# Tuning a nanobody against ADP-ribosyl-(dinitrogen reductase) hydrolase

The target is ADP-ribosyl-(dinitrogen reductase) hydrolase from Gammaproteobacteria, or possibly one domain of it: MLEITDKIREKLKNKHNVSENMVREAFANRQGCFLKDQREKHGTIPPTHWFVSETDNGIKLKVCFIHLDGVFYIKTAYRANLSEQRIYEKYGS

The starting nanobody, numbered sequentially along its chain: DVQLQASGGGSVQAGGSLRLSCVASQNIRIFHIVGWYRQVPGSQRERVALILGDWIRYAGSVEGRFTISRDNAKNSIYLQMNNLKPEDSAVYYCRAANNNVYWGQGTQVTVSS

Modelled complex:
């Protein structure tokens, strides 16, 4: 189950031009594993994870989420830069 | 370790039906995403159907003819394929995902005109 709050949905649309369906497509098309966010300044409980995947029309999307009790709470999603794509290719396979 | 075993492929004439099965070696409830993919030689593997919670999606070419389902009691994922066409001929692979992604070995479907 994906959970995207109204606040997150507005941020994704207004800041990143990312729709809820793009996030669902990225989850569906994922080829690699989830990675733990090692750059957390304070750490979260549960920890934040991320992956890079493509939407159905080929947009490379980075998705960040928290997983708790079978629910994926979306924190953010945006077009992955080249550095993020390379990191995911190296460690997410 | 998670293993998926796909079966149910075979030869059928156009207009016929087949039901593919994929049995998981662990409790299927651990998978948040399940799906079926297919591949013909020389082409990329394409998504045919998937289940992600309440979100169910089909490739346009199979919508209305194929139905994906899962049965937690039998640790199984199914693809009911009706009104089969020669264009549906391919190796079919089941896929299941939790934090990791797992693939079945595949089962051949051949549809003759």
């Amino acid at each position: 189950m994906l959970e995207i709050t109204d606040k997150i949905r507005e941020k994704l649309k207004n800041k990143h031009n990312v729709s809820e369906n793009m996030v669902r497509e990225a989850f569906a098309n994922r080829q690699g594993c989830f990675l733990k966010d090692q750059r957390e300044k304070h750490g979260t409980i549960p920890p934040t994870h991320w992956f890079v995947s493509e939407t159905d029309n080929g947009i490379k999307l980075k998705v960040c989420f928290i997983h708790l009790d079978g629910v994926f709470y979306i924190k953010t999603a945006y077009r992955a830069n080249l550095s993020e794509q390379r990191i995911y290719e190296k460690y997410g396979s | 370790d998670v293993q998926l075993q796909a079966s149910g492929g075979g030869s059928v004439q156009a207009g016929g039906s087949l039901r593919l099965s994929c049995v998981a070696s662990q409790n299927i409830r651990i998978f948040h995403i399940v799906g079926w993919y297919r591949q013909v030689p020389g082409s990329q593997r394409e998504r045919v159907a998937l289940i992600l919670g309440d979100w169910i999606r089909y490739a346009g070419s199979v919508e209305g003819r194929f139905t994906i389902s899962r049965d937690n009691a039998k640790n199984s994922i199914y693809l009911q394929m009706n009104n089969l066409k020669p264009e549906d001929s391919a190796v079919y692979y089941c896929r299941a995902a939790n934090n990791n992604v797992y693939w079945g070995q595949g089962t051949q479907v051949t549809v003759s005109s």

All structures and binding outcomes here are computed predictions, not measurements.

## 1. W55→H

The nanobody's W55, in CDR2, rests against R24 and E25 on a target helix. Swapping it for histidine is expected to hurt badly.

The mutant has no reliable docked structure. Tryptophan's broad ring can cover the long side chains of arginine and glutamate, and the smaller, more polar histidine probably offers too little surface. The starting design remains the current lead.

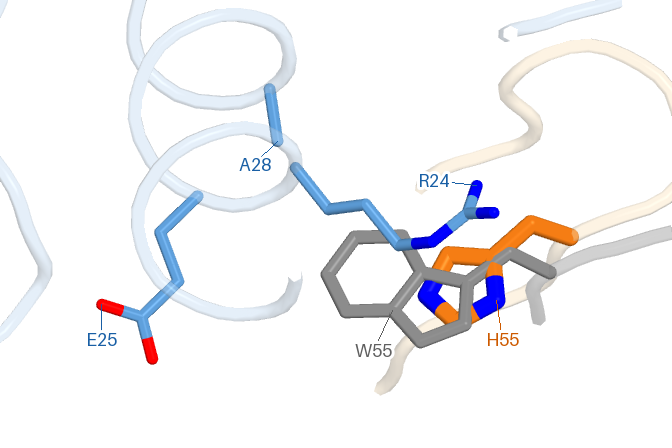
W55→H beside target residues R24, E25 and A28, with the old side chain in gray, the new one in orange and the target's residues in blue. Dashes in these pictures mark polar contacts in a single prediction; only those that persist from model to model count as bonds in the text.

## 2. N98→L

In CDR3, N98 uses its backbone to hydrogen-bond with the target's R30. With leucine here, predicted binding is essentially unchanged.

The backbone bond survives, and the nanobody's H32 picks up a hydrogen bond to R30 without a net benefit. A main-chain contact needs no particular side chain, which may explain the tolerance. The lead keeps N98.

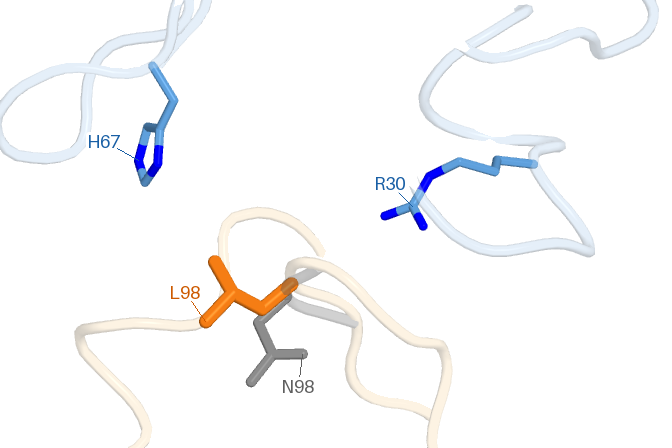
N98→L with the target's R30 and H67.

## 3. N99→R

Next along CDR3, N99 makes backbone hydrogen bonds to the target's R30 and to the main chain of its F34, and also nestles against F34. Predicted binding is much weaker with arginine.

The model cannot place this mutant with confidence. The chains approach closely here, so a long, charged side chain may not fit without pulling their backbones apart. N99 stays.

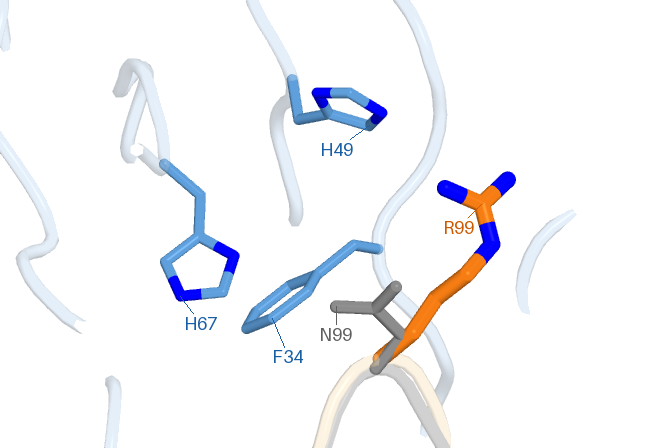
N99→R near target residues F34, H49 and H67.

## 4. R95→H

The CDR3 residue R95 hydrogen-bonds to the backbone of the target's A28 and R30, where a helix gives way to a loop. Changing it to histidine is expected to hurt.

No dependable binding mode emerges. Backbone carbonyls at the end of a helix are good partners for arginine's positively charged tip, and histidine likely lacks the reach to take over. The mutation is dropped.

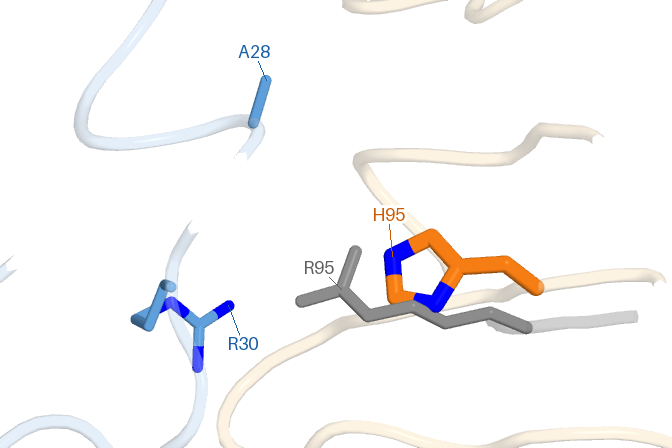
R95→H with the target's A28 and R30.

## 5. N100→P

N100, also in CDR3, only grazes the target's R30 and C33. Proline at this position makes predicted binding far weaker.

The docking becomes uncertain, a loss that such light contacts do not explain. Proline restricts the backbone and removes its amide hydrogen, so it may distort the loop that positions the nanobody's N98 and N99. The lead is unchanged.

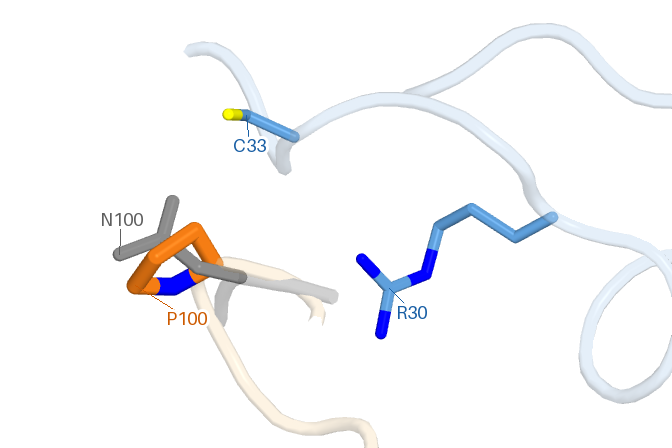
N100→P beside target residues R30 and C33.

## 6. N98→S

This mutant returns to N98 and its backbone bond with the target's R30, this time with serine. The change is expected to help.

The bond is preserved, and the nanobody's V101 now settles against the target's R30 and Q31. A small polar side chain may let CDR3 lie closer to the target loop, so that the benefit arrives through a nearby residue. N98→S becomes the current lead.

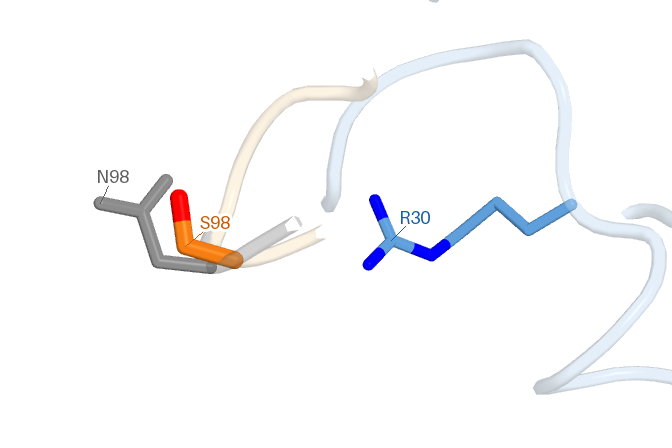
N98→S next to the target's R30.

## 7. N100→R

Arginine now replaces N100, which skims the target's R30 and C33. Predicted binding is stronger.

The arginine touches the same residues just as lightly, so the contacts offer no explanation. An effect on the conformation of CDR3 is possible. The current lead now carries N98→S/N100→R.

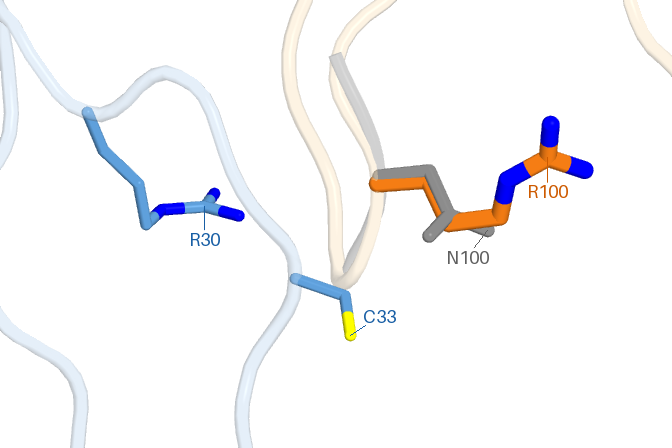
N100→R with target residues R30 and C33.

## 8. R95→F

Phenylalanine takes the place of R95, the nanobody's link to the backbone of the target's A28 and R30. This is expected to hurt a great deal.

As with histidine, there is no trustworthy complex. Phenylalanine cannot donate side-chain hydrogen bonds at all, and both results suggest that this site needs a long, flexible donor. The lead keeps its arginine.

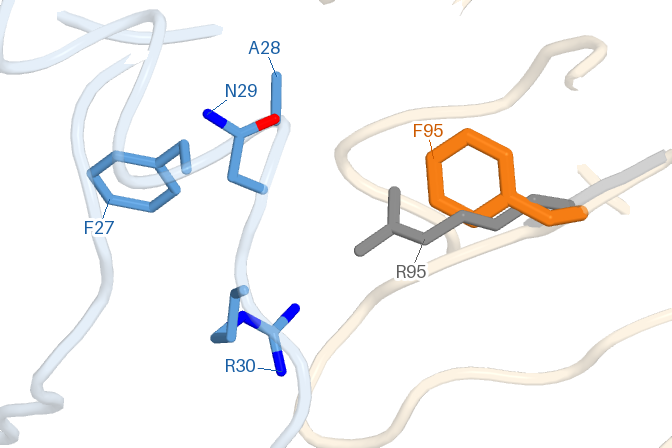
R95→F laid onto the earlier design's pose, with the target's F27, A28, N29 and R30.

## 9. R100→M

The lead's R100, at the fringe of the target's R30 and C33, becomes methionine. Predicted binding holds about level.

Methionine makes the same glancing contacts, while the nanobody's I33 gains contact with the target's A28. Since a neutral residue does about as well, the advantage of arginine probably does not come from charge. A long, flexible side chain is what the two share. R100 is retained.

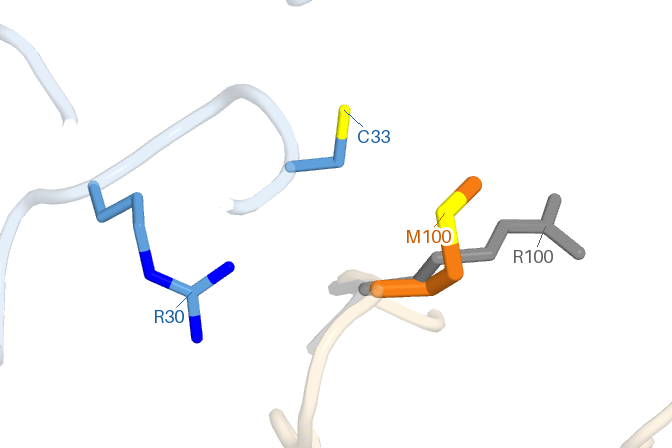
R100→M beside the target's R30 and C33.

## 10. L50→I

L50 in CDR2 makes only faint contact with the target's A28 in the current lead. Its isomer isoleucine gives weaker predicted binding.

I50 actually sits more firmly against A28, so added contact is no guarantee of improvement. Isoleucine branches nearer the backbone and may disturb its neighbors in the nanobody, though the contacts do not show why it fares worse. L50 stays.

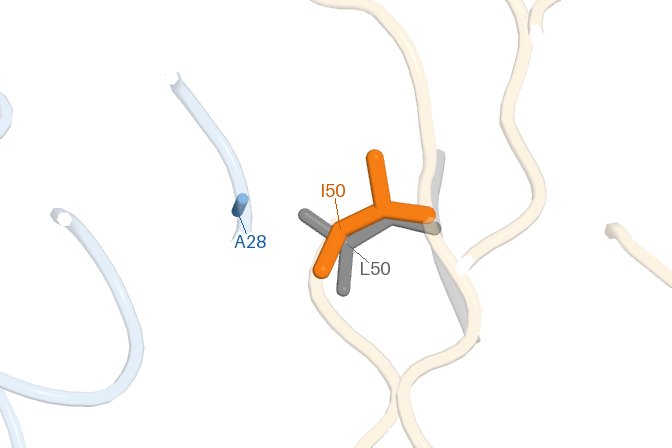
L50→I with the target's A28.

## 11. H32→K

In CDR1, H32 leans on F72, part of a target strand. Putting lysine here is expected to hurt severely.

The mutant's position on the target is unresolved. Lysine gives up a flat ring that suits an aromatic partner, and it may also bring positive charge uncomfortably near the target's R30. The lead keeps H32.

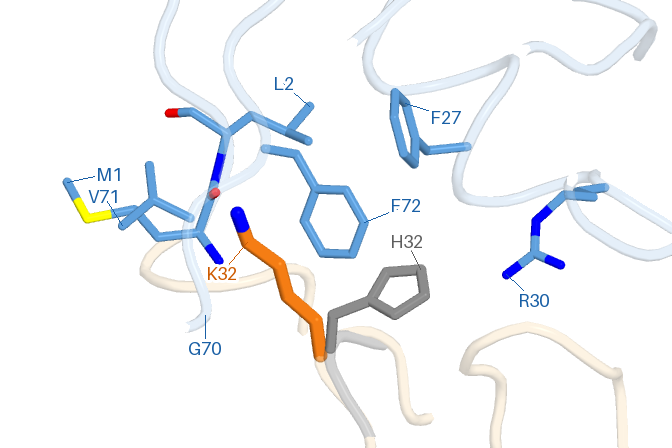
H32→K laid onto the earlier design's pose, among target residues including L2, F27, R30 and F72.

## 12. I33→V

The neighboring CDR1 residue, I33, touches F27 on the target helix. Trimming it to valine strengthens predicted binding.

V33 meets the target's A28 instead. Valine is still hydrophobic and branched but is one carbon smaller, which may let the helix seat more comfortably. The current lead becomes I33→V/N98→S/N100→R.

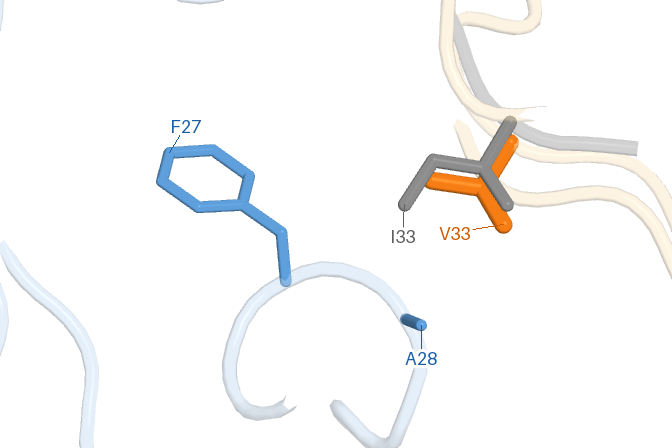
I33→V with target residues F27 and A28.

## 13. V33→E

Glutamate replaces V33 and its nonpolar contact with the target's A28. Predicted binding is far weaker.

E33 forms a salt bridge with the target's R30 and touches F34, but the whole nanobody shifts. Its H32 trades a hydrogen bond with R30 for contacts with the target's H67. Its framework residue R47 gains a bond to the target's A28 backbone, yet loses a hydrogen bond to N29 and a salt bridge with D56. The new charge pair apparently costs a better overall arrangement, and V33 stays.

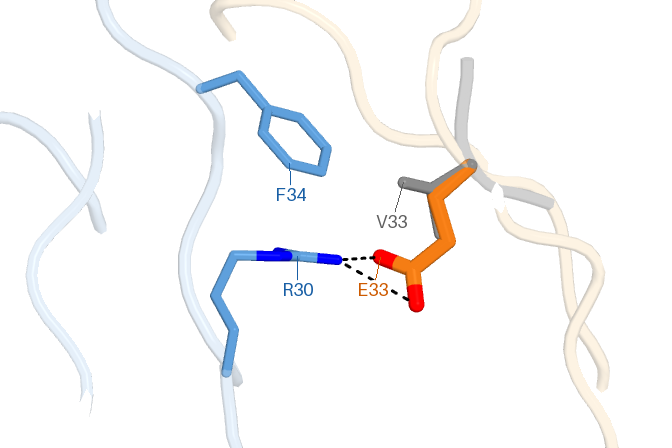
V33→E with the target's R30 and F34, showing the old binder laid onto the new pose.

## 14. S98→V

S98, whose backbone bonds to the target's R30, is changed to valine. The mutation is expected to hurt.

That bond persists, and the nanobody's N99 even adds a hydrogen bond to the target's F34 backbone, so the contacts do not account for the decline. Serine has now outdone both asparagine and valine, while leucine only matched asparagine. Perhaps this stretch of CDR3 sits best with a very small side chain. The lead keeps S98.

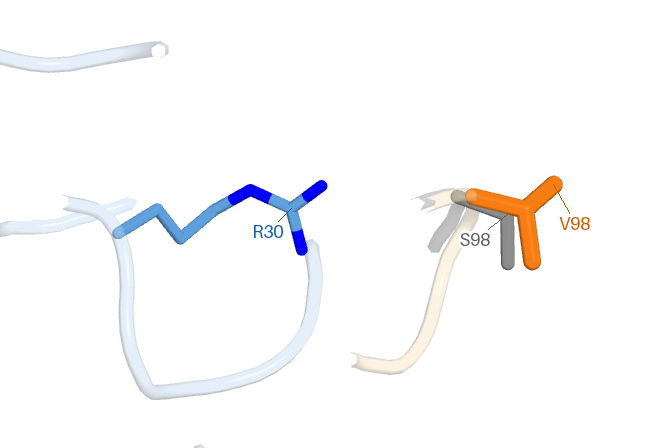
S98→V next to the target's R30.

## 15. R57→G

R57 in CDR2 has no consistent contact with the target. Replacing it with glycine makes predicted binding much weaker.

The model finds no convincing placement, and no lost contact explains why. Glycine adds flexibility and removes a side chain that may support CDR2, including nearby W55. The mutation is not kept.

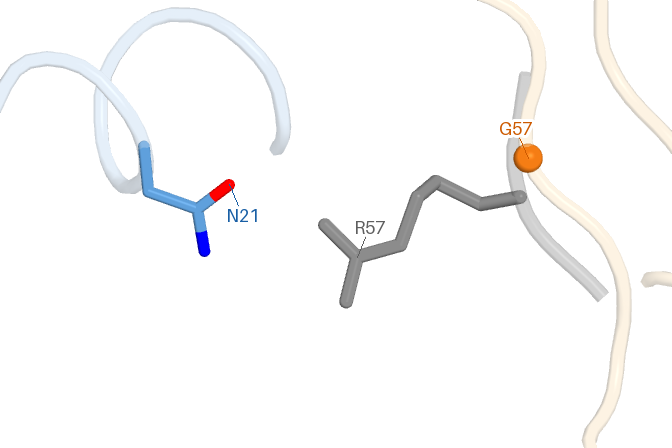
R57→G with the target's N21.

## 16. R29→S

The nanobody's R29, in CDR1, also lacks a lasting contact with the target. Serine here is expected to make little difference.

S29 stays clear of the target too. This position probably faces solvent and has little structural role, although R57 shows that an absence of contacts cannot establish that alone. The lead is unchanged.

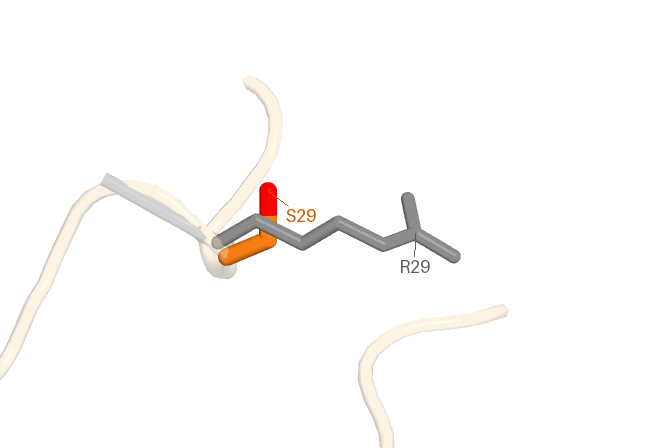
R29→S, with no target residue close enough to be drawn.

## 17. V101→F

V101 in CDR3 lies against the target's R30 and Q31. Enlarging it to phenylalanine is expected to hurt considerably.

F101 touches Q31 and G32 but no longer R30. The ring seems too bulky for the spot valine fills, so it moves along the target loop and away from a residue central to the interface. V101 stays.

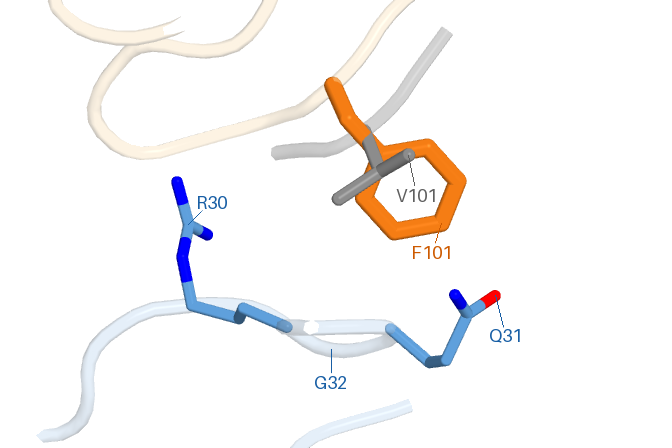
V101→F beside target residues R30, Q31 and G32.

## 18. L52→E

L52 in CDR2 spans the target's L2, on a strand, and R24, on the helix. With glutamate, predicted binding is much weaker.

E52 still touches R24 but forms no salt bridge with it, and the L2 contact disappears. The likely cost is exchanging hydrophobic packing for a partly buried, unpaired charge. The lead keeps L52.

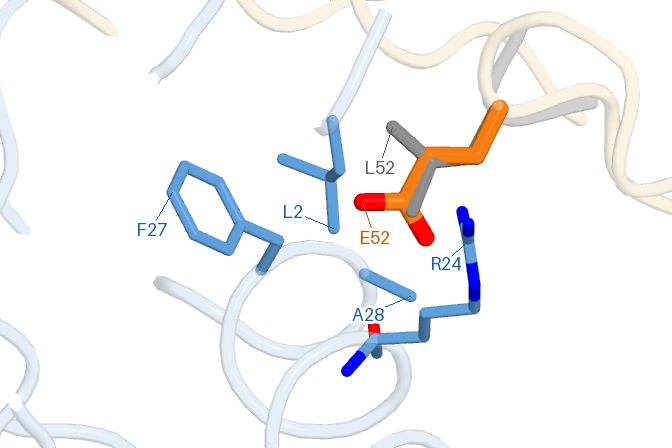
L52→E among the target's L2, R24, F27 and A28.

## The final design

The best design overall carries I33→V/N98→S/N100→R. Its predicted binding is far stronger than that of the starting nanobody, and its interface is modeled with confidence.

Final sequence: DVQLQASGGGSVQAGGSLRLSCVASQNIRIFHVVGWYRQVPGSQRERVALILGDWIRYAGSVEGRFTISRDNAKNSIYLQMNNLKPEDSAVYYCRAASNRVYWGQGTQVTVSS

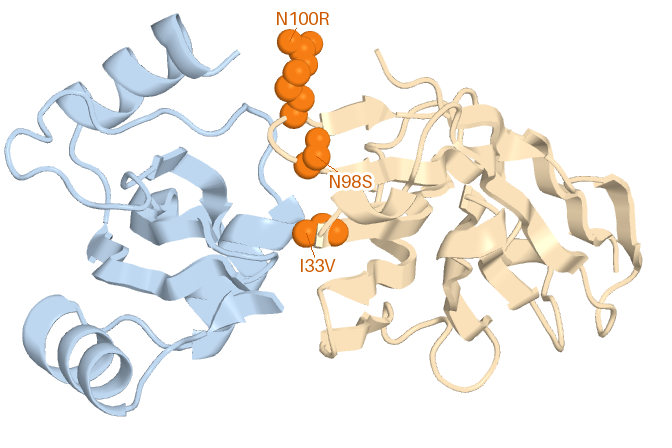
The final complex, with the target in pale blue, the nanobody in pale orange and the side chains that differ from the start as orange spheres.

## What this target wants from a binder

The predictions favor a binder that covers the target helix around R24 to N29 and follows the loop from R30 to F34. The target's R30 is the hub, contacted by the nanobody's H32, R95, S98, N99 and V101.

In CDR3, they favor arginine at 95 to reach the target backbone, a small serine at 98, asparagine at 99 against the target's F34, and a compact valine at 101. Position 100 does well with a long, flexible residue, charged or not.

Elsewhere, the preference is mostly for well-fitted rings and hydrophobic side chains. Histidine at 32 meets the target's F72, valine at 33 and leucine at 50 meet A28, leucine at 52 meets L2 and R24, and tryptophan at 55 covers R24. The nanobody's R47 adds polar links to the target's N29 and D56, though it was never mutated.

The predictions argue against glutamate at 33 or 52, even with target arginines nearby, and against lysine at 32 or arginine at 99. They also disfavor rings at 95 and 101, a smaller ring at 55, and branching next to the backbone at 50 and 98. Finally, proline at 100 and glycine at 57 are both expected to hurt badly, although the residues they replace make little or no contact with the target.